Q: Which surface of the target, a bacterial clan AA aspartic protease, does this antibody Fv cover?

Target: MGLVYADIELINAEDVALARRYVIGEDEIKKINVSMLVDTGAYNLCINESIQEQLQLPFIEKRKAQLANGHIEEYDVVGPVKVKFKNRNTVCNALVLDGSNEPLLGAIPLEDMDVLVHPLRQELIVNPEHPYFAQMKLK

Starting Fv: VH: QVQLVQSGAEVKKPGASVKVSCKAFGYIFIIYYTHWVRQAPGQGLEWVGWIKNRLGITNYAQKFQGRVTMTRDTSISTAYMELSRLRSDDTAVYYCARRNFLGVYLDIWGQGTMVTVSS VL: DIQMTQSPSSVSASVGDRVTIACRASESKNAFFNWYQQRPGKAPQLLIYAETVLYSGVPSRFSGSGSGTDFTLTINSLQPEDFATYYCQQYKNDRVTFGGGTKLEIK

Computed backbone of the complex, before any changes:
Amino acid sequence: MGLVYADIELINAEDVALARRYVIGEDEIKKINVSMLVDTGAYNLCINESIQEQLQLPFIEKRKAQLANGHIEEYDVVGPVKVKFKNRNTVCNALVLDGSNEPLLGAIPLEDMDVLVHPLRQELIVNPEHPYFAQMKLK
Amino acid sequence: QVQLVQSGAEVKKPGASVKVSCKAFGYIFIIYYTHWVRQAPGQGLEWVGWIKNRLGITNYAQKFQGRVTMTRDTSISTAYMELSRLRSDDTAVYYCARRNFLGVYLDIWGQGTMVTVSS
Amino acid sequence: DIQMTQSPSSVSASVGDRVTIACRASESKNAFFNWYQQRPGKAPQLLIYAETVLYSGVPSRFSGSGSGTDFTLTINSLQPEDFATYYCQQYKNDRVTFGGGTKLEIK
């Protein structure tokens, strides 16, 4: 079972709101394209400090998270972040990992985007039954 | 060790309801769907439906719509299937199985729960 | 509704034989096809996913092939533990459909 990476655009959602209200220009919206590890073992979107320096997402809170080695550490939670993959998008918060740890695309943003891992190609794809936009069953 | 453990066998009369449980071990419950599949004695596999463990959203096979209710308790990593207005032809082994929310296959199955409906 | 037709419904074979089991779906657009093995008195177990990929721990004597609506499971050099019922299964649009099963009896 190989590692799956996806090309993701991350956008500062606060900047989007400010631009919509003419507080900043459209060209001032902070965003970045990153290759993120698709990691269903993680719940959250996780970014590193380098990505956060570029996005300058608002601080929300500190949160405890348990690492794979069983240790509990505190991370800054920042957001909101607009997450784009192909024709899908979602808005969520992110944990800021130490240093330059590779960024993770966790279960919460993944579930909202109506995507699959193609079992043969081992790549993230949009759900082929909904090729134009996400569909979610409410009930 | 990754596994699904189901509740014990049930004997019910026609018209009653049955609730089967399926407890998950060794994996992150909320990134999976729990599927339910039944098998009448000597027969093949019949899909009943699924529940999305994180959100509680369900999808039922048309045959069971209106009689089946699937729920879960994420605090104890347990999924449930309740089938009401039981008939003798609901006699079957009921299996739970998991599917990763990004996946397309059922990789781990519970041991099965025999439900017998007889008067 | 999707129809899955599996043949033969049963087959008898000897240890060491090659056995082929076929499955046909009524449609295949945006679908994925899997195979399961169910030994007597046991739960089904995933054998092959996405038509051809062996699940972890599955012996290499098992292979899957096919495309479109026609799929084949092949068992090379049949072993006594392969006495079981085999099910093909289509996954499409979050729904699951099983074939009728093929019972493999060892002579």
């Amino acid at each position: 079972m190989g590692l799956v990476y996806a090309d993701i655009e991350l956008i500062n959602a606060e900047d989007v709101a400010l631009a919509r209200r003419y507080v900043i220009g459209e060209d001032e919206i902070k965003k970045i394209n990153v290759s993120m590890l698709v990691d269903t073992g993680a719940y959250n979107l996780c970014i590193n400090e380098s990505i956060q320096e570029q996005l300058q997402l608002p601080f929300i809170e500190k949160r405890k998270a348990q690492l794979a080695n069983g240790h509990i550490e505190e991370y800054d939670v920042v957001g909101p972040v607009k997450v784009k993959f192909k024709n899908r998008n979602t808005v969520c918060n992110a944990l800021v990992l130490d240093g330059s740890n590779e960024p993770l695309l966790g279960a919460i943003p993944l579930e909202d985007m109506d995507v699959l891992v193609h079992p043969l190609r081992q790549e993230l794809i949009v759900n082929p039954e909904h090729p134009y936009f996400a569909q979610m069953k409410l009930k | 060790q990754v596994q699904l453990v189901q509740s014990g066998a049930e004997v019910k009369k026609p018209g009653a309801s049955v609730k089967v449980s399926c407890k998950a071990f060794g994996y992150i419950f909320i990134i999976y769907y729990t599927h339910w599949v039944r098998q009448a004695p000597g027969q093949g596999l019949e899909w009943v439906g699924w529940i999305k463990n994180r959100l509680g959203i369900t999808n039922y096979a048309q045959k069971f719509q209106g009689r089946v209710t699937m729920t879960r308790d994420t605090s104890i990593s347990t999924a449930y299937m309740e089938l009401s207005r039981l008939r003798s032809d609901d006699t079957a082994v009921y299996y739970c199985a998991r599917r990763n929310f990004l996946g397309v296959y059922l990789d781990i199955w519970g041991q099965g729960t025999m439900v017998t409906v007889s008067s | 509704d999707i129809q899955m037709t599996q043949s033969p419904s049963s087959v008898s074979a000897s240890v060491g034989d090659r056995v082929t089991i076929a499955c046909r779906a009524s449609e295949s657009k945006n679908a994925f096809f899997n195979w399961y093995q169910q030994r007597p008195g046991k739960a089904p177990q995933l054998l092959i996913y996405a038509e051809t990929v062996l699940y972890s721990g599955v012996p290499s004597r098992f292979s899957g092939s096919g495309s479109g609506t026609d799929f084949t499971l092949t068992i090379n050099s049949l072993q006594p533990e392969d006495f079981a019922t085999y099910y093909c299964q289509q996954y499409k649009n979050d729904r699951v459909t099983f074939g009728g099963g093929t019972k493999l009896e060892i002579k």

A: It covers a helical patch with both nonpolar and acidic side chains, a hydrophobic strand and nearby loops. All structures and binding changes here are computational predictions, not observations. Binder residues are marked VH or VL, target residues are unmarked, and numbering is sequential along each chain.

Q: What happens with VH N100->H and VL V53->F?

A: VH N100, in CDR-H3, grazes T40, and VL V53, in CDR-L2, grazes L120. The mutant scores far below the starting design, which remains the parent, meaning the best so far. It has no reliable placement on the target, so contacts cannot explain the drop.

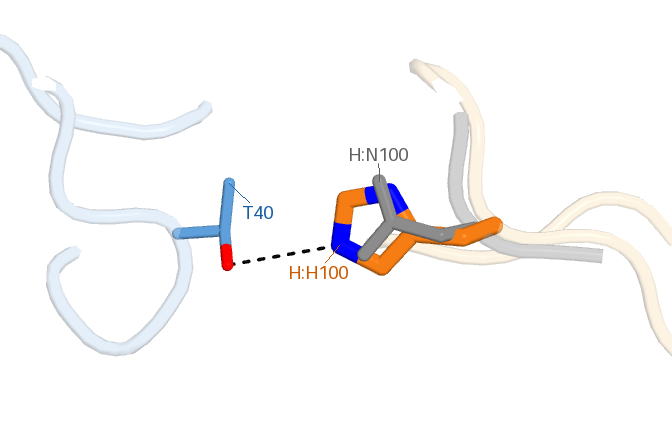
VH N100->H beside T40, with the old side chain gray, the new one orange and target residues blue. These views use one predicted model apiece and draw its polar contacts as dashes; the text counts only contacts that most of the models share.

Q: And VH F101->M with VL A31->G?

A: VH F101, in CDR-H3, rests against T40, A107, L110 and E111; VL A31 has no steady contact. This pair is predicted to strengthen binding and is carried forward. Methionine keeps those partners except L110. VH Y33 gains a hydrogen bond to E111 as VH K52 loses its salt bridge there, and VH R54 reaches I108. A flexible side chain may fit this helical patch better than a ring, though the glycine could contribute.

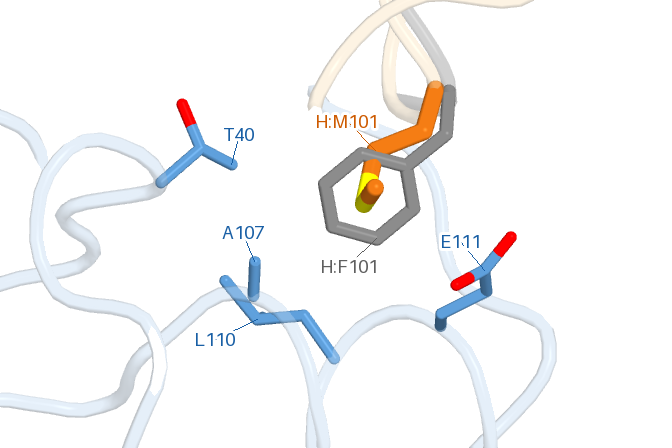
VH F101->M among T40, A107, L110 and E111.

Q: How about VH N100->S with VL T52->I?

A: The old residues brush T40 and L120, respectively. The mutant is expected to be a much weaker binder, so the parent stays. With no dependable bound structure, the cause is unclear.

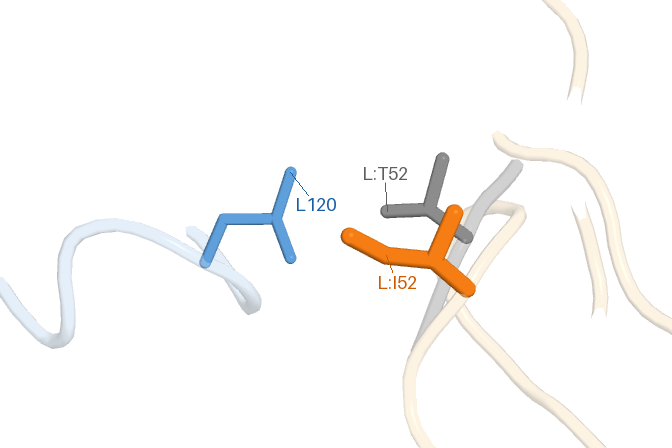
VL T52->I near L120.

Q: What if VH N100->H comes with VL F32->Y?

A: VH N100 still grazes T40, while VL F32, in CDR-L1, lies against P119. This mutant scores above the parent and replaces it. Histidine presses against T40 and hydrogen-bonds to it, and tyrosine keeps the P119 contact. The new bond plausibly helps, although histidine's earlier showing suggests that the accompanying residues matter.

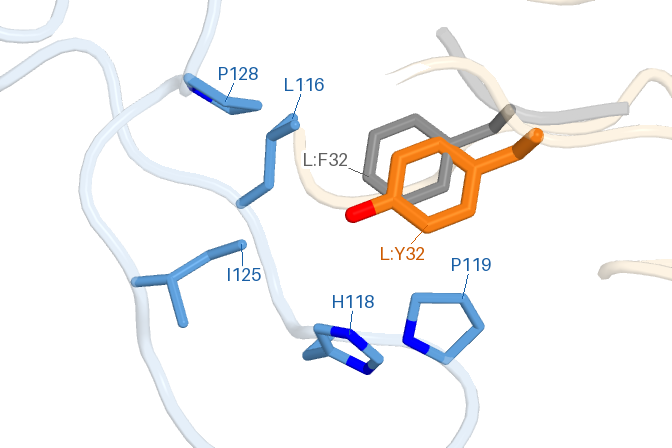
VL F32->Y with L116, H118, P119, I125 and P128.

Q: What follows from VH H100->Y and VL D94->S?

A: VH H100 hydrogen-bonds to T40, and VL D94, in CDR-L3, to N127. The changes are predicted to weaken binding greatly and are dropped. Tyrosine keeps a bond to T40 and reaches M1, while serine has no steady partner. VH K52 regains E111, but VH Y33 loses it and VH R54 leaves I108. The larger ring may shift the fit against the helix, and losing N127 could add to the cost.

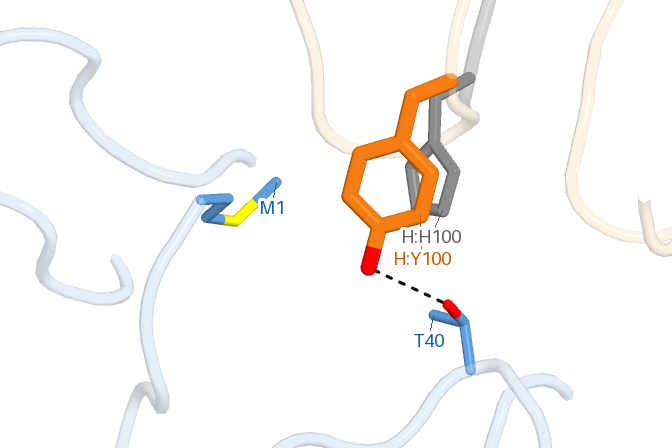
VH H100->Y beside M1 and T40.

Q: How do VH I28->F and VH L55->N fare?

A: VH I28, in CDR-H1, touches Y43; VH L55, in CDR-H2, sits against E111 and M136. The mutant scores far below the parent and cannot be placed with confidence. Lost leucine packing or crowding by phenylalanine could be responsible.

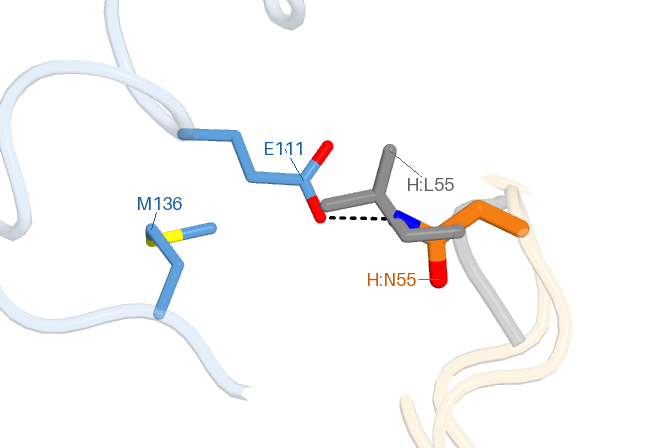
VH L55->N near E111 and M136.

Q: And VH K52->A with VH L55->P?

A: VH K52 only skims E111 and M136, which the leucine contacts more fully. A much weaker binder than the parent is expected, with no trustworthy bound arrangement. Proline may distort CDR-H2, but its effect cannot be separated from the alanine's.

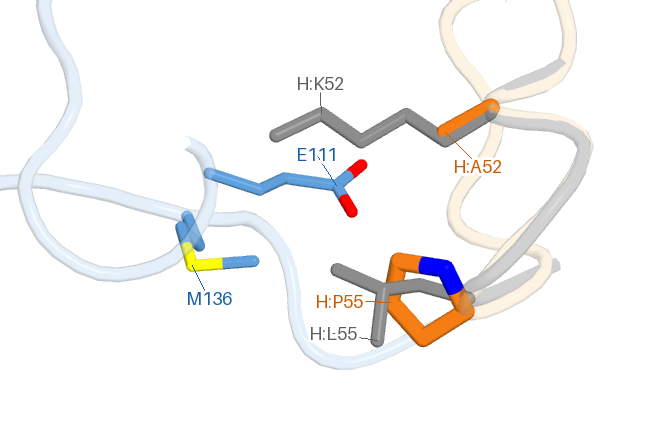
VH L55->P and VH K52->A near E111 and M136, laid onto the parent's pose.

Q: What about VH L55->I with VL D94->L?

A: The leucine meets E111 and M136, and the aspartate bonds to N127. This mutant scores far below the parent, again without a reliable placement. Isoleucine preserves hydrophobicity, so leucine's particular shape may matter, although the aspartate's polar group is also gone.

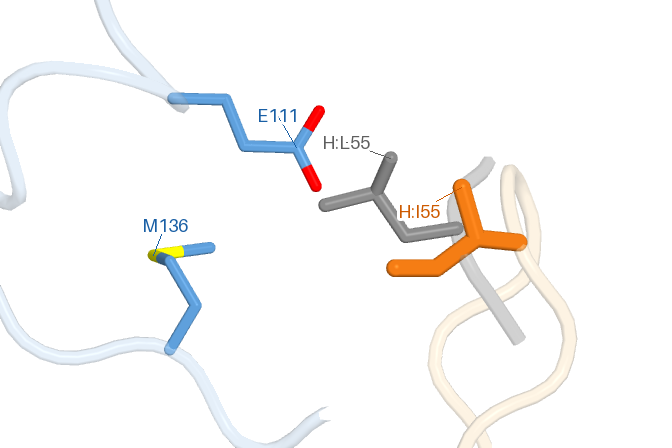
VH L55->I beside E111 and M136.

Q: What do VH M101->I and VL E51->Q do?

A: VH M101 nestles against T40, A107 and E111, and VL E51 brushes L120. The pair is predicted to weaken binding, so the parent stands. Isoleucine keeps the same partners and glutamine has none, while VH Y33 loses its hold on E111. Branching near the backbone may disturb that neighboring interaction.

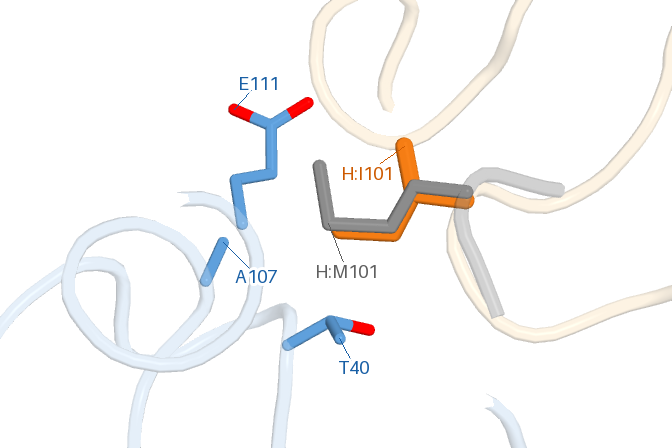
VH M101->I among T40, A107 and E111.

Q: How about VH G103->Y with VL N30->G?

A: VH G103, in CDR-H3, scarcely reaches L116; VL N30, in CDR-L1, rests on P128. The mutant is expected to be a stronger binder and becomes the parent. Tyrosine lies against V117, and the new glycine just grazes E129. VH V104 and VL Y32 take over L116 from VH L102, and VL Y32 also meets P128. Better coverage of the hydrophobic strand is a likely reason, with either change potentially contributing.

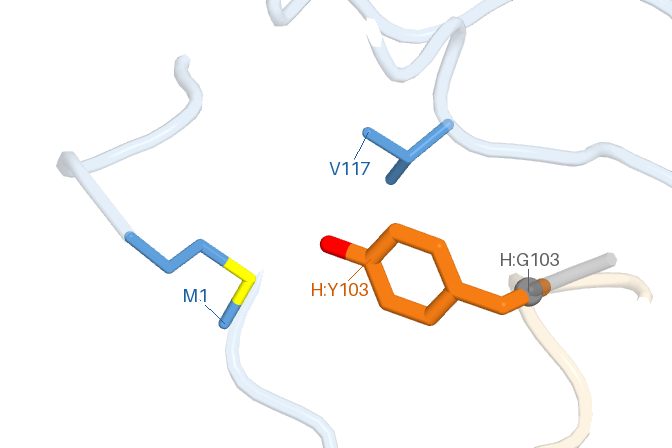
VH G103->Y with M1 and V117.

Q: What comes of VL V53->F and VL K92->Y?

A: The valine lightly touches L120, and the lysine, in CDR-L3, skims E129. The result scores below the parent. Phenylalanine settles against P119 and L120, while tyrosine stays marginal at E129. VH I57 loses M136 and VL Y32 loses P128, so the added packing may cost contacts elsewhere.

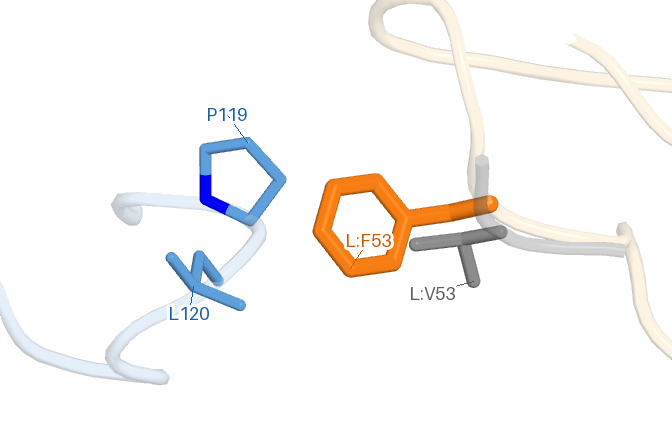
VL V53->F beside P119 and L120.

Q: And VL V53->F with VL K29->I?

A: VL K29 has no lasting contact, and VL V53 grazes L120. These changes are also predicted to weaken binding. Phenylalanine meets L120 and isoleucine finds no partner, while packing is lost between VL Y49 and P119 and between VH Y33 and E111. The recurring phenylalanine is the natural suspect, though it never appears alone.

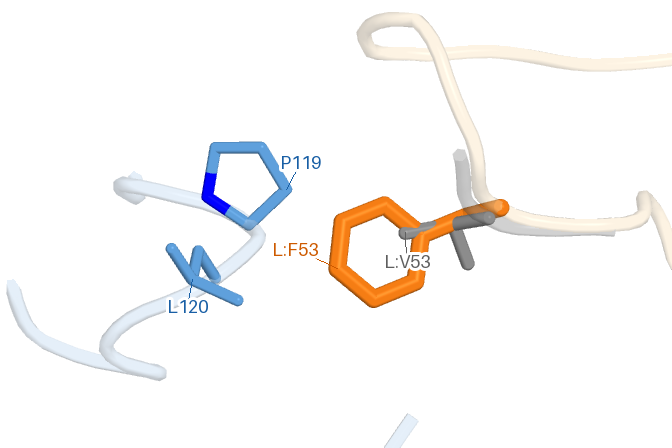
VL V53->F near P119 and L120.

Q: What about VH L106->M with VL K92->Y?

A: VH L106, in CDR-H3, makes no steady contact, and VL K92 skims E129. The mutant is expected to be a weaker binder than the parent. Neither new residue adds contacts, but VH I31 and VH M101 lose T40, and the VH H100 bond moves to that residue's backbone. An indirect shift of CDR-H3 might explain this.

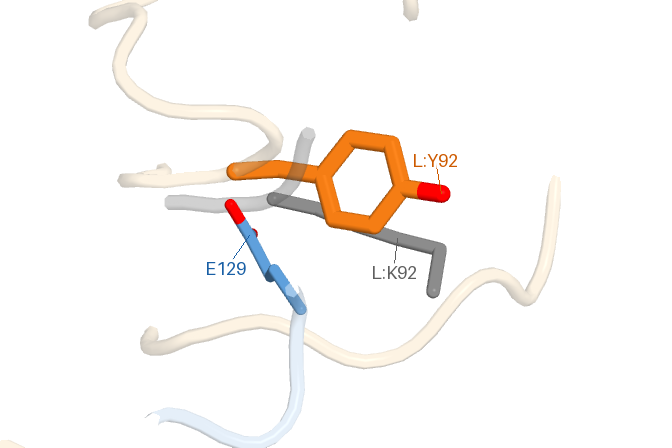
VL K92->Y beside E129.

Q: How do VH N53->T and VL D94->S compare?

A: VH N53, in CDR-H2, has no steady partner. VL D94 now hydrogen-bonds to H130 and sits near E129, another negative charge. The mutant scores about level with the parent, which is kept. Threonine stays out of contact, and serine only brushes E129 and H130. Relief of repulsion may offset the lost bond.

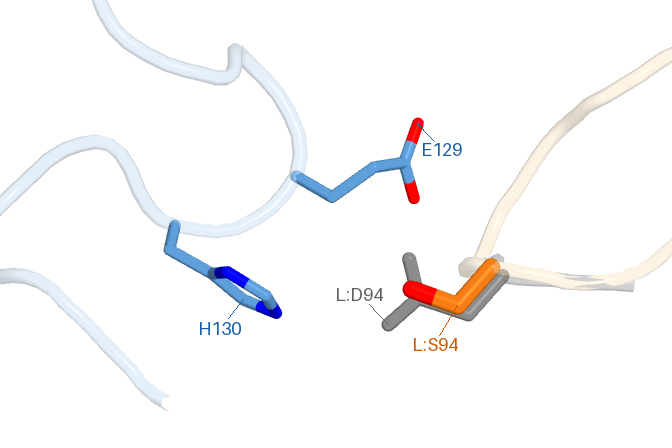
VL D94->S near E129 and H130.

Q: And VH Y32->F with VL D94->G?

A: VH Y32, in CDR-H1, has no lasting contact; VL D94 bonds to H130 beside E129. This pair scores below the parent. Neither replacement holds the target, and VH Y33 loses its packing against E111. Glycine may loosen CDR-L3, or the missing hydroxyl may unsettle CDR-H1.

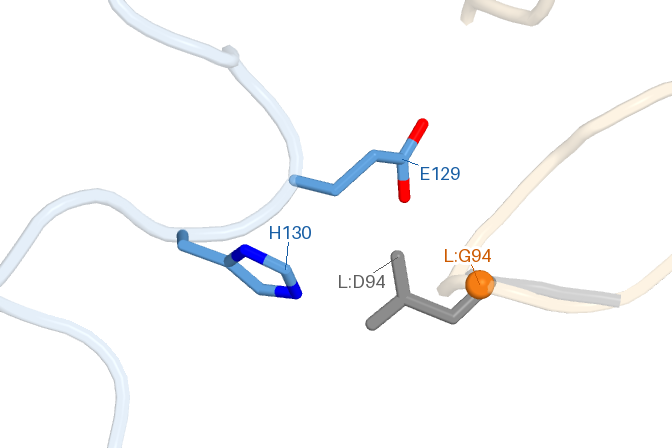
VL D94->G near E129 and H130.

Q: What happens with VH R54->N and VL N93->F?

A: VH R54, in CDR-H2, lies on I108 and forms salt bridges with E111 and D112. The VL N93 backbone hydrogen-bonds to E129. The changes are predicted to weaken binding sharply, and no dependable complex emerges. Removing a positive charge from this acidic patch is a plausible cause, though phenylalanine may share the blame.

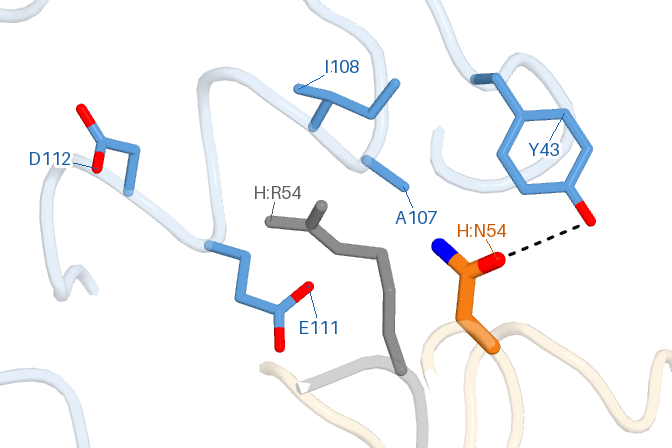
VH R54->N with Y43, A107, I108, E111 and D112.

Q: Which design is best overall?

A: It carries VH N100->H, VH F101->M, VH G103->Y, VL N30->G, VL A31->G and VL F32->Y. It is expected to be a much stronger binder than the start, with moderate confidence in the modelled interface.

Final Fv: VH: QVQLVQSGAEVKKPGASVKVSCKAFGYIFIIYYTHWVRQAPGQGLEWVGWIKNRLGITNYAQKFQGRVTMTRDTSISTAYMELSRLRSDDTAVYYCARRHMLYVYLDIWGQGTMVTVSS VL: DIQMTQSPSSVSASVGDRVTIACRASESKGGYFNWYQQRPGKAPQLLIYAETVLYSGVPSRFSGSGSGTDFTLTINSLQPEDFATYYCQQYKNDRVTFGGGTKLEIK

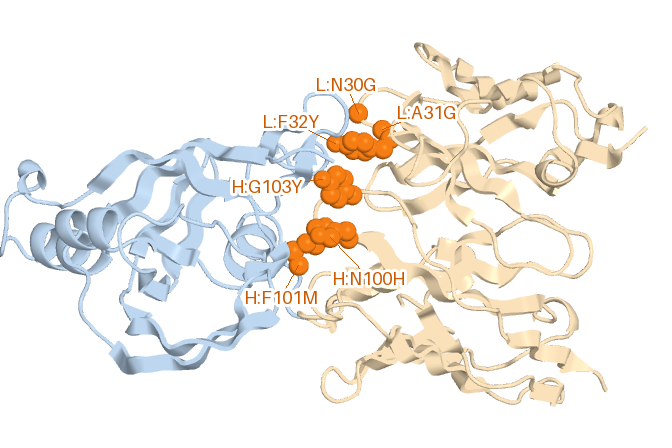
The final complex, with the target pale blue, the binder pale orange and side chains that differ from the start as orange spheres.

Q: So what does this target want from a binder?

A: The predictions favor a CDR-H3 that spans the helical patch and the strand. That means histidine at VH 100 bonding to T40, flexible methionine at VH 101, and nonpolar or aromatic side chains at VH 102 to 104, with the VH L102 backbone bonded to V117. Acidic E111 and D112 suit positive VH R54, supported at E111 by VH Y33 and VH L55. Around these, CDR-H1 isoleucines cover Y43, and VL Y32, following glycines, covers L116 and P128.

Because the changes come in pairs, single-position lessons remain inferences. Still, the predictions discourage replacing VH R54 or VH L55, putting serine or tyrosine at VH 100 or isoleucine at VH 101, and adding aromatic bulk at VL 53 or VL 92. New contacts seem most useful when the hold on T40 and E111 survives.